Tuning a nanobody against a Streptomyces transcriptional regulator

The target is a helix-turn-helix transcriptional regulator from Streptomyces: MAVAVSGPESGEEPIGGCAPSLTAPLAERDRVERIARVLKAVADPTRLQLLYLIQTAPGGEACVCNLTEKLGLRQPTVSHHLKTMATAGLLAREKRGTWVWYSVDRDGMRAVRDILRSPVGALI

The starting nanobody, numbered sequentially along its chain, is: EVQLLESGGGEVQPGGSLRLSCAASGFTFSSYVMSWYRQAPGKQREWVSTILKVGLETYAESVKGRFTISRDNAKNTLYLQMSSLRAEDTAVYYCARKKPYSTPSGESAMDVWGQGTLVTVKP

This is the structural model for those sequences.
């Protein structure tokens, strides 16, 4: 027989249970996954620093060499971050000789801005 | 040899709907960001909507909630579903392909244009 232990009782119950019911259809799963991939691509301190540096660079573009120097990180690390953002559609890239140049893709950034201005459910 | 060909334009009453199509040929459609633009008589061409390679969309404020851009990469076709049409939507609608690398935005970021399809919303 278990010994009853006296303790504070949580007697707080919502009146009516978990009403009201959620009646809106779920957002399409594939779309939500695409949105999440794009948001994950910007959600990193180094990638935010890179976006700022590229966007404020002369002509709105910067090469990996200058970005590497400015951040003081190893080139493979910087290149990986840049590729992550480019794959998500946030940067455009162009190889010029031995160096790759990046610019901010304005359509990609507009998509991120629109997601953040509108709740995920409104993006349906 | 790279071509974009719009279709689906026509006359419609206010509140009506149309679906525009843009058939793409001569390039790897799925590798490009695509846009719709429109030009009303006597006005500059204006941006309507863009769909990214990953399938996410952006819209001009004037069409948000009424127009839906989509793509079918298997059919090399871009679509614009237009609903709740208004007289100010009357324009020639153009399909456009975005350059793979471009620091300019807007019209100058596009390297291929279709010939356009006319949409007329009658009063």
């Amino acid at each position: 027989m278990a010994v009853a232990v006296s303790g504070p009782e949580s007697g707080e119950e919502p009146i009516g249970g978990c009403a009201p019911s959620l009646t809106a259809p779920l957002a399409e799963r594939d779309r939500v996954e695409r949105i999440a991939r794009v948001l994950k691509a910007v959600a990193d301190p180094t990638r935010l620093q890179l976006l700022y540096l590229i966007q404020t660079a002369p002509g709105g573009e910067a090469c990996v060499c200058n970005l590497t120097e400015k951040l003081g990180l190893r080139q493979p690390t910087v290149s990986h971050h840049l590729k992550t953002m480019a794959t998500a559609g946030l940067l455009a890239r162009e190889k010029r000789g031995t160096w790759v140049w990046y610019s901010v893709d304005r359509d990609g950034m507009r998509a991120v801005r629109d997601i953040l201005r509108s709740p995920v459910g409104a993006l349906i | 040899e790279v071509q974009l060909l719009e279709s689906g334009g026509g006359e419609v009453q206010p509140g009506g709907s149309l679906r525009l199509s843009c058939a793409a040929s001569g390039f790897t459609f799925s590798s490009y960001v695509m846009s719709w633009y429109r030009q009303a008589p006597g006005k500059q061409r204006e941006w309507v909507s863009t769909i990214l390679k990953v399938g996410l969309e952006t819209y001009a404020e004037s069409v948000k909630g009424r127009f839906t851009i989509s793509r079918d990469n298997a059919k090399n076709t871009l679509y614009l579903q237009m609903s709740s049409l208004r007289a100010e939507d009357t324009a020639v609608y153009y399909c456009a392909r975005k350059k793979p690398y471009s620091t300019p935005s807007g019209e100058s970021a596009m390297d291929v244009w279709g010939q356009g399809t006319l949409v007329t919303v009658k009063p």

Every structure and binding effect described here is a computer prediction, and none is measured.

Is binding to the target diminished in the L56E mutant? Yes, it is predicted to fall sharply. In the starting design, L56 in the binder's CDR2 loop rests against R34, I35 and V38 on a target helix. Glutamate puts a charge on this largely greasy patch, which probably explains why the mutant has no reliable modelled placement.

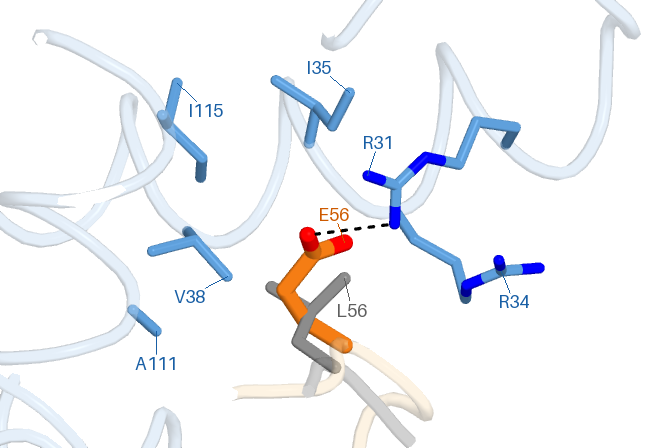
L56E beside target R34, I35 and V38, with the old side chain in gray, the new one in orange and target residues in blue. Dashes in these pictures mark polar contacts in a single prediction; the text follows the consensus of the predictions, so the two can differ.

What's the binding outcome of Y101R? A large predicted reduction. Y101, in CDR3, hydrogen bonds to the target's E61 and lies against its strand residues A92, R93, E94 and S103. The arginine's position is uncertain, but a flexible, charged chain may be a poor substitute for a flat ring with a hydroxyl at its tip.

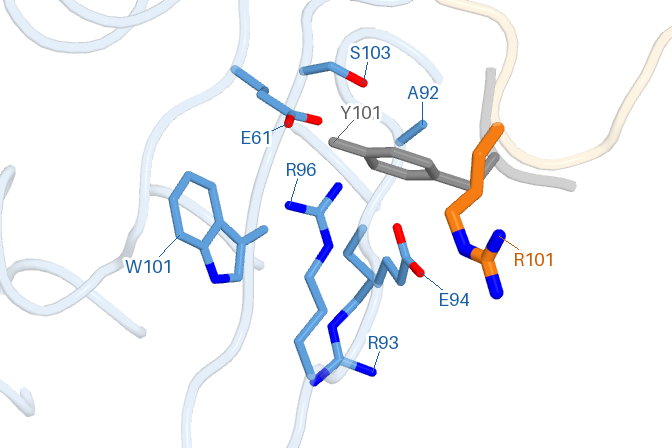
Y101R with target E61, A92, R93, E94 and S103.

Following L52S+L56V+S105G, how does the binder compare with the best design so far? It is predicted to bind much worse. All three side chains shrink: L52 from against target D107, L56 from the helix patch, and S105 from against target R106. Lost packing is a plausible cause, though the three effects cannot be separated.

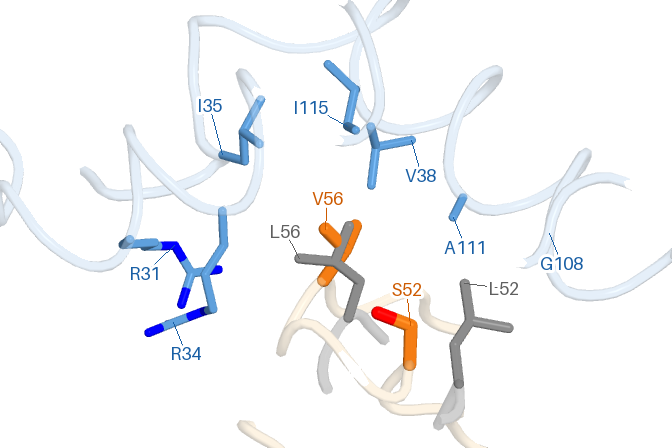
L56V and L52S with target R34, I35, V38 and G108.

If we introduce K99S+T103R+S105Y, should we expect the binder to improve? No, expect a decline. Among these CDR3 residues, K99 has no lasting contact, T103 only grazes the target around G59 to E61 and S103, and S105 leans on target R106. The two bulkier replacements may crowd that edge, but there is no dependable structure to confirm it.

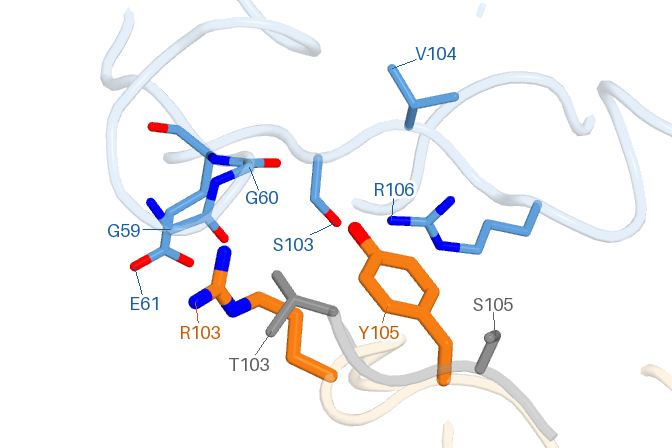
T103R and S105Y laid onto the earlier design's pose, near target G59, E61, S103 and R106.

Does Y101L diminish binding? Yes, the predicted loss is large. Leucine is hydrophobic, but it cannot make tyrosine's hydrogen bond to target E61 or lay a broad ring on the strands. The binder no longer settles convincingly, suggesting that greasiness alone is not enough at this position.

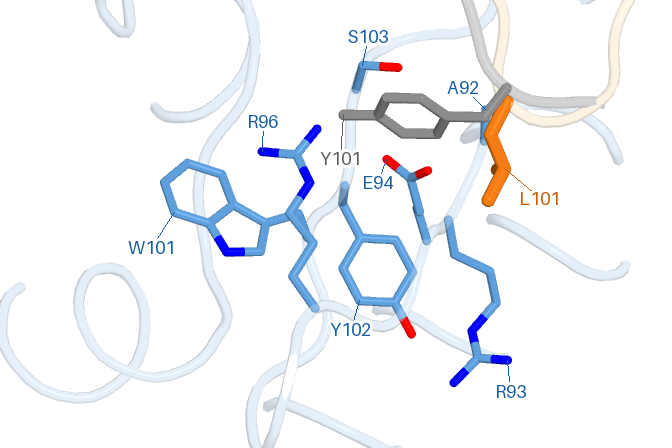
Y101L laid onto the earlier design's pose, with target A92, R93, E94 and S103.

What does V33L do to binding? It brings a steep predicted reduction. V33, in CDR1, only brushes target D107, and the leucine cannot be placed with confidence, so the contacts do not explain the size of the loss. Perhaps there is no room for a longer side chain.

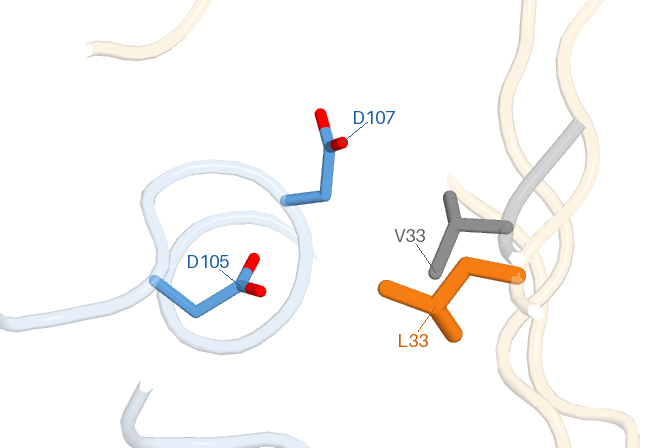
V33L near target D105 and D107.

After E57R+T58R+Y101L, how does the binder measure up to the best design so far? Its computed binding is far worse. E57R reverses the charge in a salt bridge with target R31, and T58R adds a positive charge where threonine sits against target R110 and A111. Repulsion is plausible, but Y101L is very costly alone, so the arginines' share is unknown.

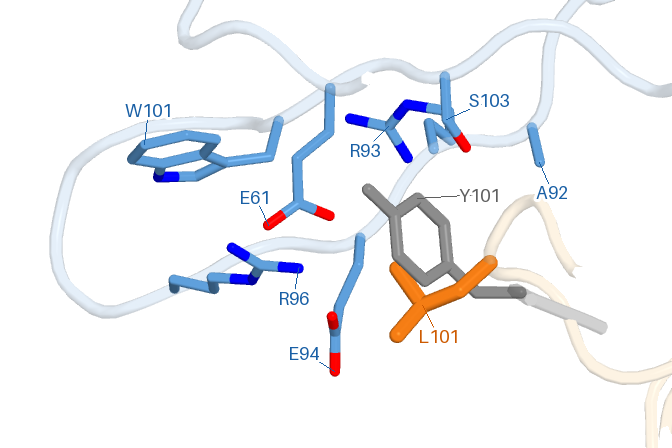
Y101L with target E61, A92, R93 and E94.

Should we expect an improvement from L56N+Y59R+S105R? No, expect a large decline. Asparagine makes the binder's contact with target I35 and V38 polar. Binder Y59 has a backbone hydrogen bond with target R110 and S105 touches target R106, so both new arginines could meet like charges. Any of these may contribute, and the new arrangement is unresolved.

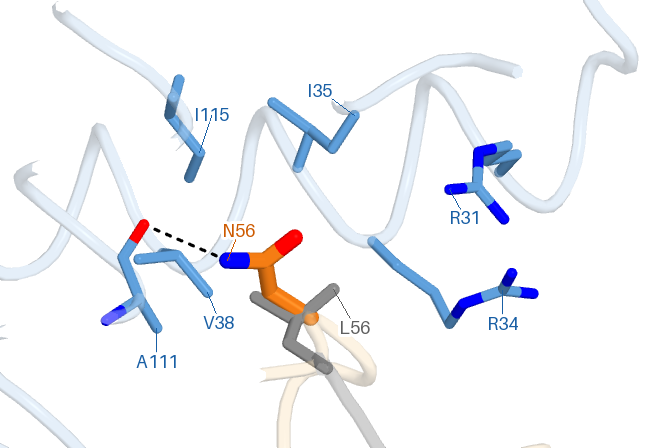
L56N with target R34, I35 and V38.

Is binding diminished in the L56W+E57D+Y101Q mutant? Yes, heavily, according to the prediction. Tryptophan is much bulkier than the leucine on the target helix, aspartate shortens the reach toward target R31, and glutamate removes the ring from the strands. With three contacts altered and no trustworthy pose, no single mutation can take the blame.

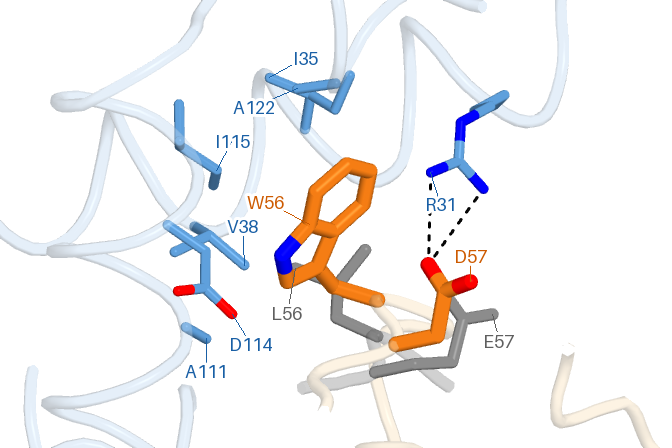
L56W and E57D with target R31, I35, V38 and I115.

What's the outcome of K99S+S105Y+E107L? A reduction in predicted binding. Neither K99 nor E107 of the binder holds a steady contact, leaving S105, against target R106, as the only direct contact changed. Both mutants containing K99S+S105Y lose ground, which casts suspicion on that pair without singling out either member.

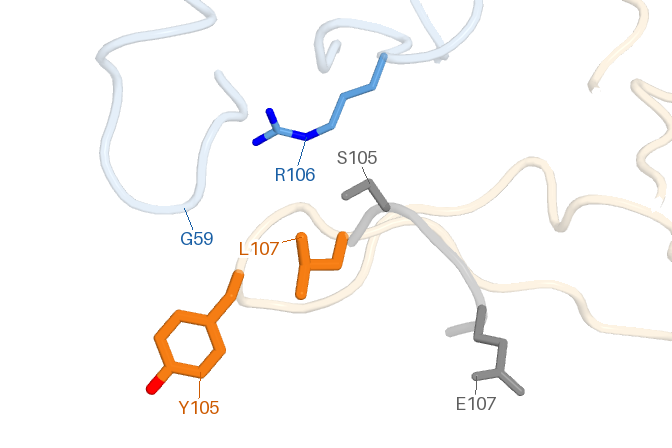
S105Y and E107L laid onto the earlier design's pose, near target G59 and R106.

Following Y101N+S102T+S105D, how does binding compare with the best design so far? It is modelled as much weaker, with no clear bound position. Binder S102 starts out just skimming target S103, while S105 meets target R106. Losing the ring of Y101 is the likeliest problem, given the single mutations there, and the other two changes cannot be judged separately.

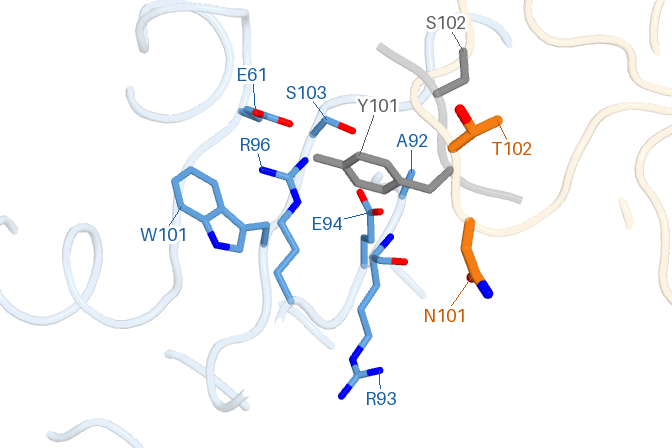
Y101N and S102T with target E61, R93, E94 and S103.

If we make V54W+L56W+Y101Q, should the binder improve? No, a decline is expected. Binder V54 has a backbone hydrogen bond with target R34, next to the patch that L56 covers. Two tryptophans might distort that fit while Y101Q gives up the tyrosine contacts. Why this fares less badly than the earlier mutant containing L56W+Y101Q is unclear, since neither has a reliable pose.

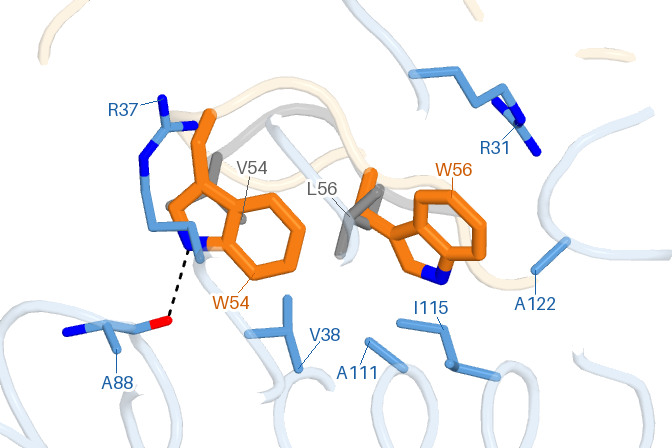
L56W and V54W with target R31, R37, V38 and A88.

Is binding diminished in the G55E mutant? No, it is predicted to be enhanced, and this replaces the starting sequence as the best design so far. G55, in CDR2, makes only glancing contact with target R31 and R34, whereas glutamate lies against R34. Its negative charge probably suits this arginine-rich helix, although no salt bridge appears. Elsewhere, binder Y101 gains contact with target Y102.

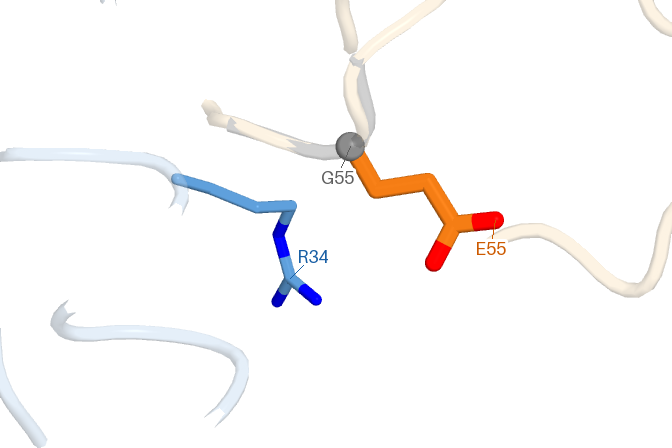
G55E beside target R34.

What's the binding outcome of adding L52S+K98H+T103H? A large predicted reduction. In the G55E design, L52 rests on target D107 and G108, K98 forms salt bridges with target D105 and D107, and T103 touches target E61. The new contacts are uncertain, but a short, mostly neutral histidine is unlikely to keep those bridges, and serine offers less packing than leucine.

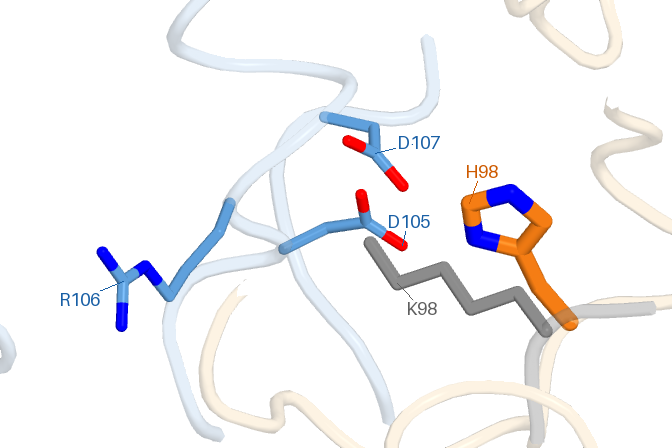
K98H with target D105, R106 and D107.

Following K98R, how does the binder compare with the best design so far? It is predicted to bind far better, so G55E+K98R is carried forward. Arginine bridges to the same target residues as lysine, D105 and D107, so the contacts alone do not explain the gain. Its broad, charged tip may engage the two aspartates with better geometry.

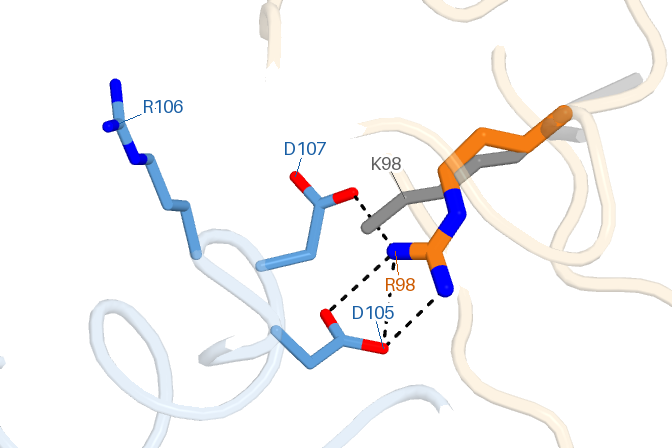
K98R with target D105, R106 and D107.

If we introduce R98K+S102T+P104S, should we expect the binder to improve? Yes, improvement is expected, and this becomes the best design so far. The restored lysine keeps both salt bridges. T102 makes a backbone hydrogen bond with target S103, which serine only skimmed, and S104 lightly touches target R106 where proline had no stable contact. Since arginine beats lysine as a single change, the gain probably comes from S102T+P104S, perhaps by letting CDR3 settle differently. Neither is tested alone.

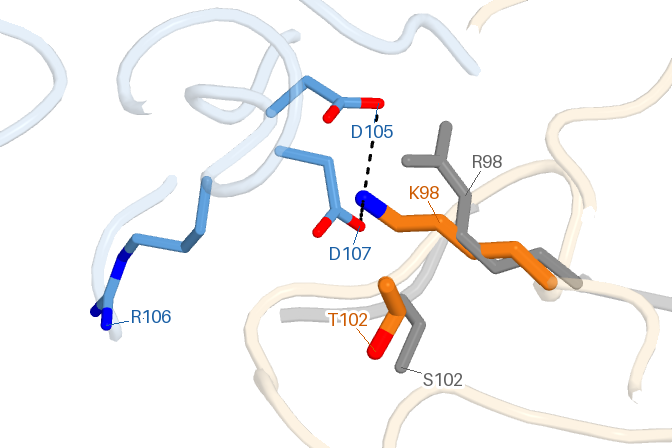
R98K and S102T, with target D105, R106 and D107.

Does Y101H diminish binding? Yes, the computed drop is large. Tyrosine hydrogen bonds to target E61 and covers A92, R93, E94, Y102 and S103, while histidine scarcely reaches R93 and E94. Its neighbours rearrange: binder T102 trades its bond with target S103 for a backbone-to-backbone one with R93, and binder T103 swaps packing on target E61 for a hydrogen bond to it and contact with S103. These apparently cannot make up for the smaller ring.

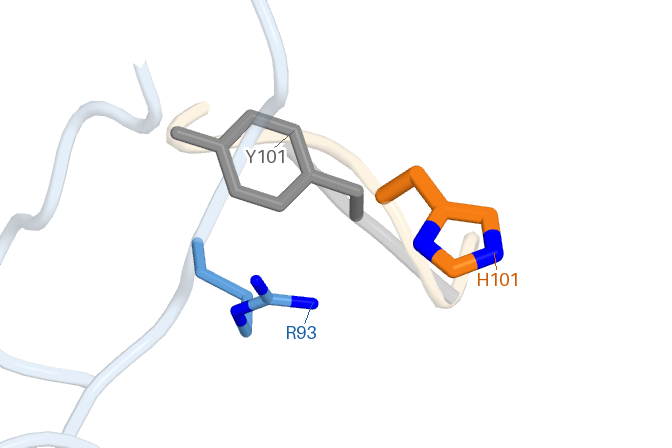
Y101H near target R93, with the old binder laid onto the new pose.

What does S31D do to binding? No meaningful shift is predicted, and the mutation is not kept. This CDR1 position makes no lasting contact as either serine or aspartate, so the added charge presumably has no partner within reach.

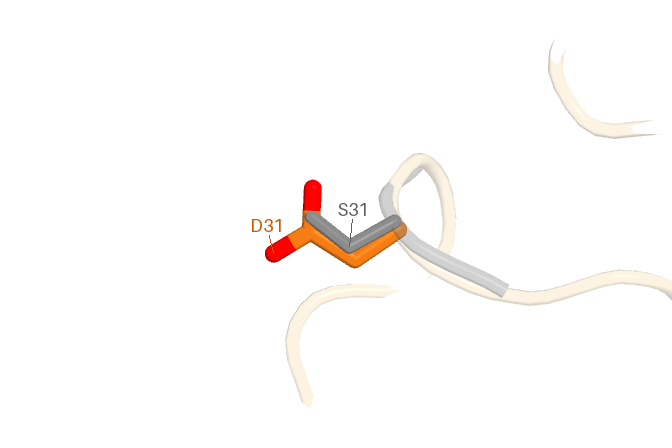
S31D, with no target residue close enough to be drawn.

The best design overall carries G55E+S102T+P104S, has a confidently modelled interface, and is predicted to bind far better than the start: EVQLLESGGGEVQPGGSLRLSCAASGFTFSSYVMSWYRQAPGKQREWVSTILKVELETYAESVKGRFTISRDNAKNTLYLQMSSLRAEDTAVYYCARKKPYTTSSGESAMDVWGQGTLVTVKP

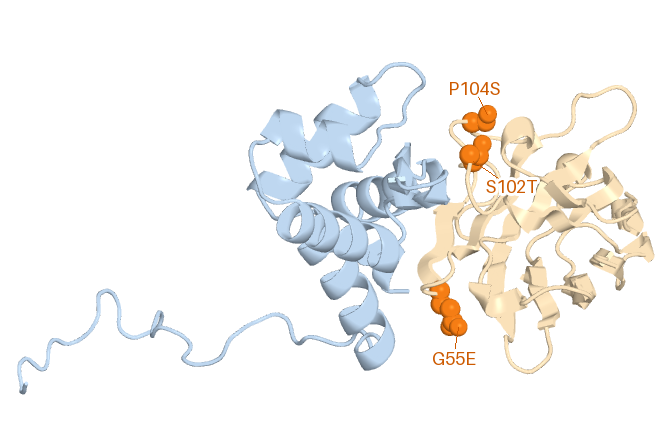
The whole final complex, with the target in pale blue, the binder in pale orange and side chains that differ from the start as orange spheres.

In CDR2, the predictions favor a medium-sized hydrophobic residue flanked by acidic ones. L56 covers target R34, I35 and V38, E55 lies against R34, and E57 pairs with R31. Binder T50, L52 and T58, with framework W47, add packing along the target helix from D107 to A111. The binder's own E61 forms a salt bridge with target R117, though its K64 brings a like charge close to that arginine.

In CDR3, they favor a long, positive side chain at 98 to meet target D105 and D107. Arginine wins the direct comparison with lysine but is untested alongside T102 and S104, which are favored as a pair. Position 101 calls for tyrosine, with its ring on the target's strands and its hydrogen bond to target E61.

The changes to avoid, by these predictions, are replacing Y101, putting an acid at 56 and enlarging V33 to leucine. Shrinking L52, making other swaps at 56 and replacing S105 also look unpromising, though that evidence comes only from combined mutations.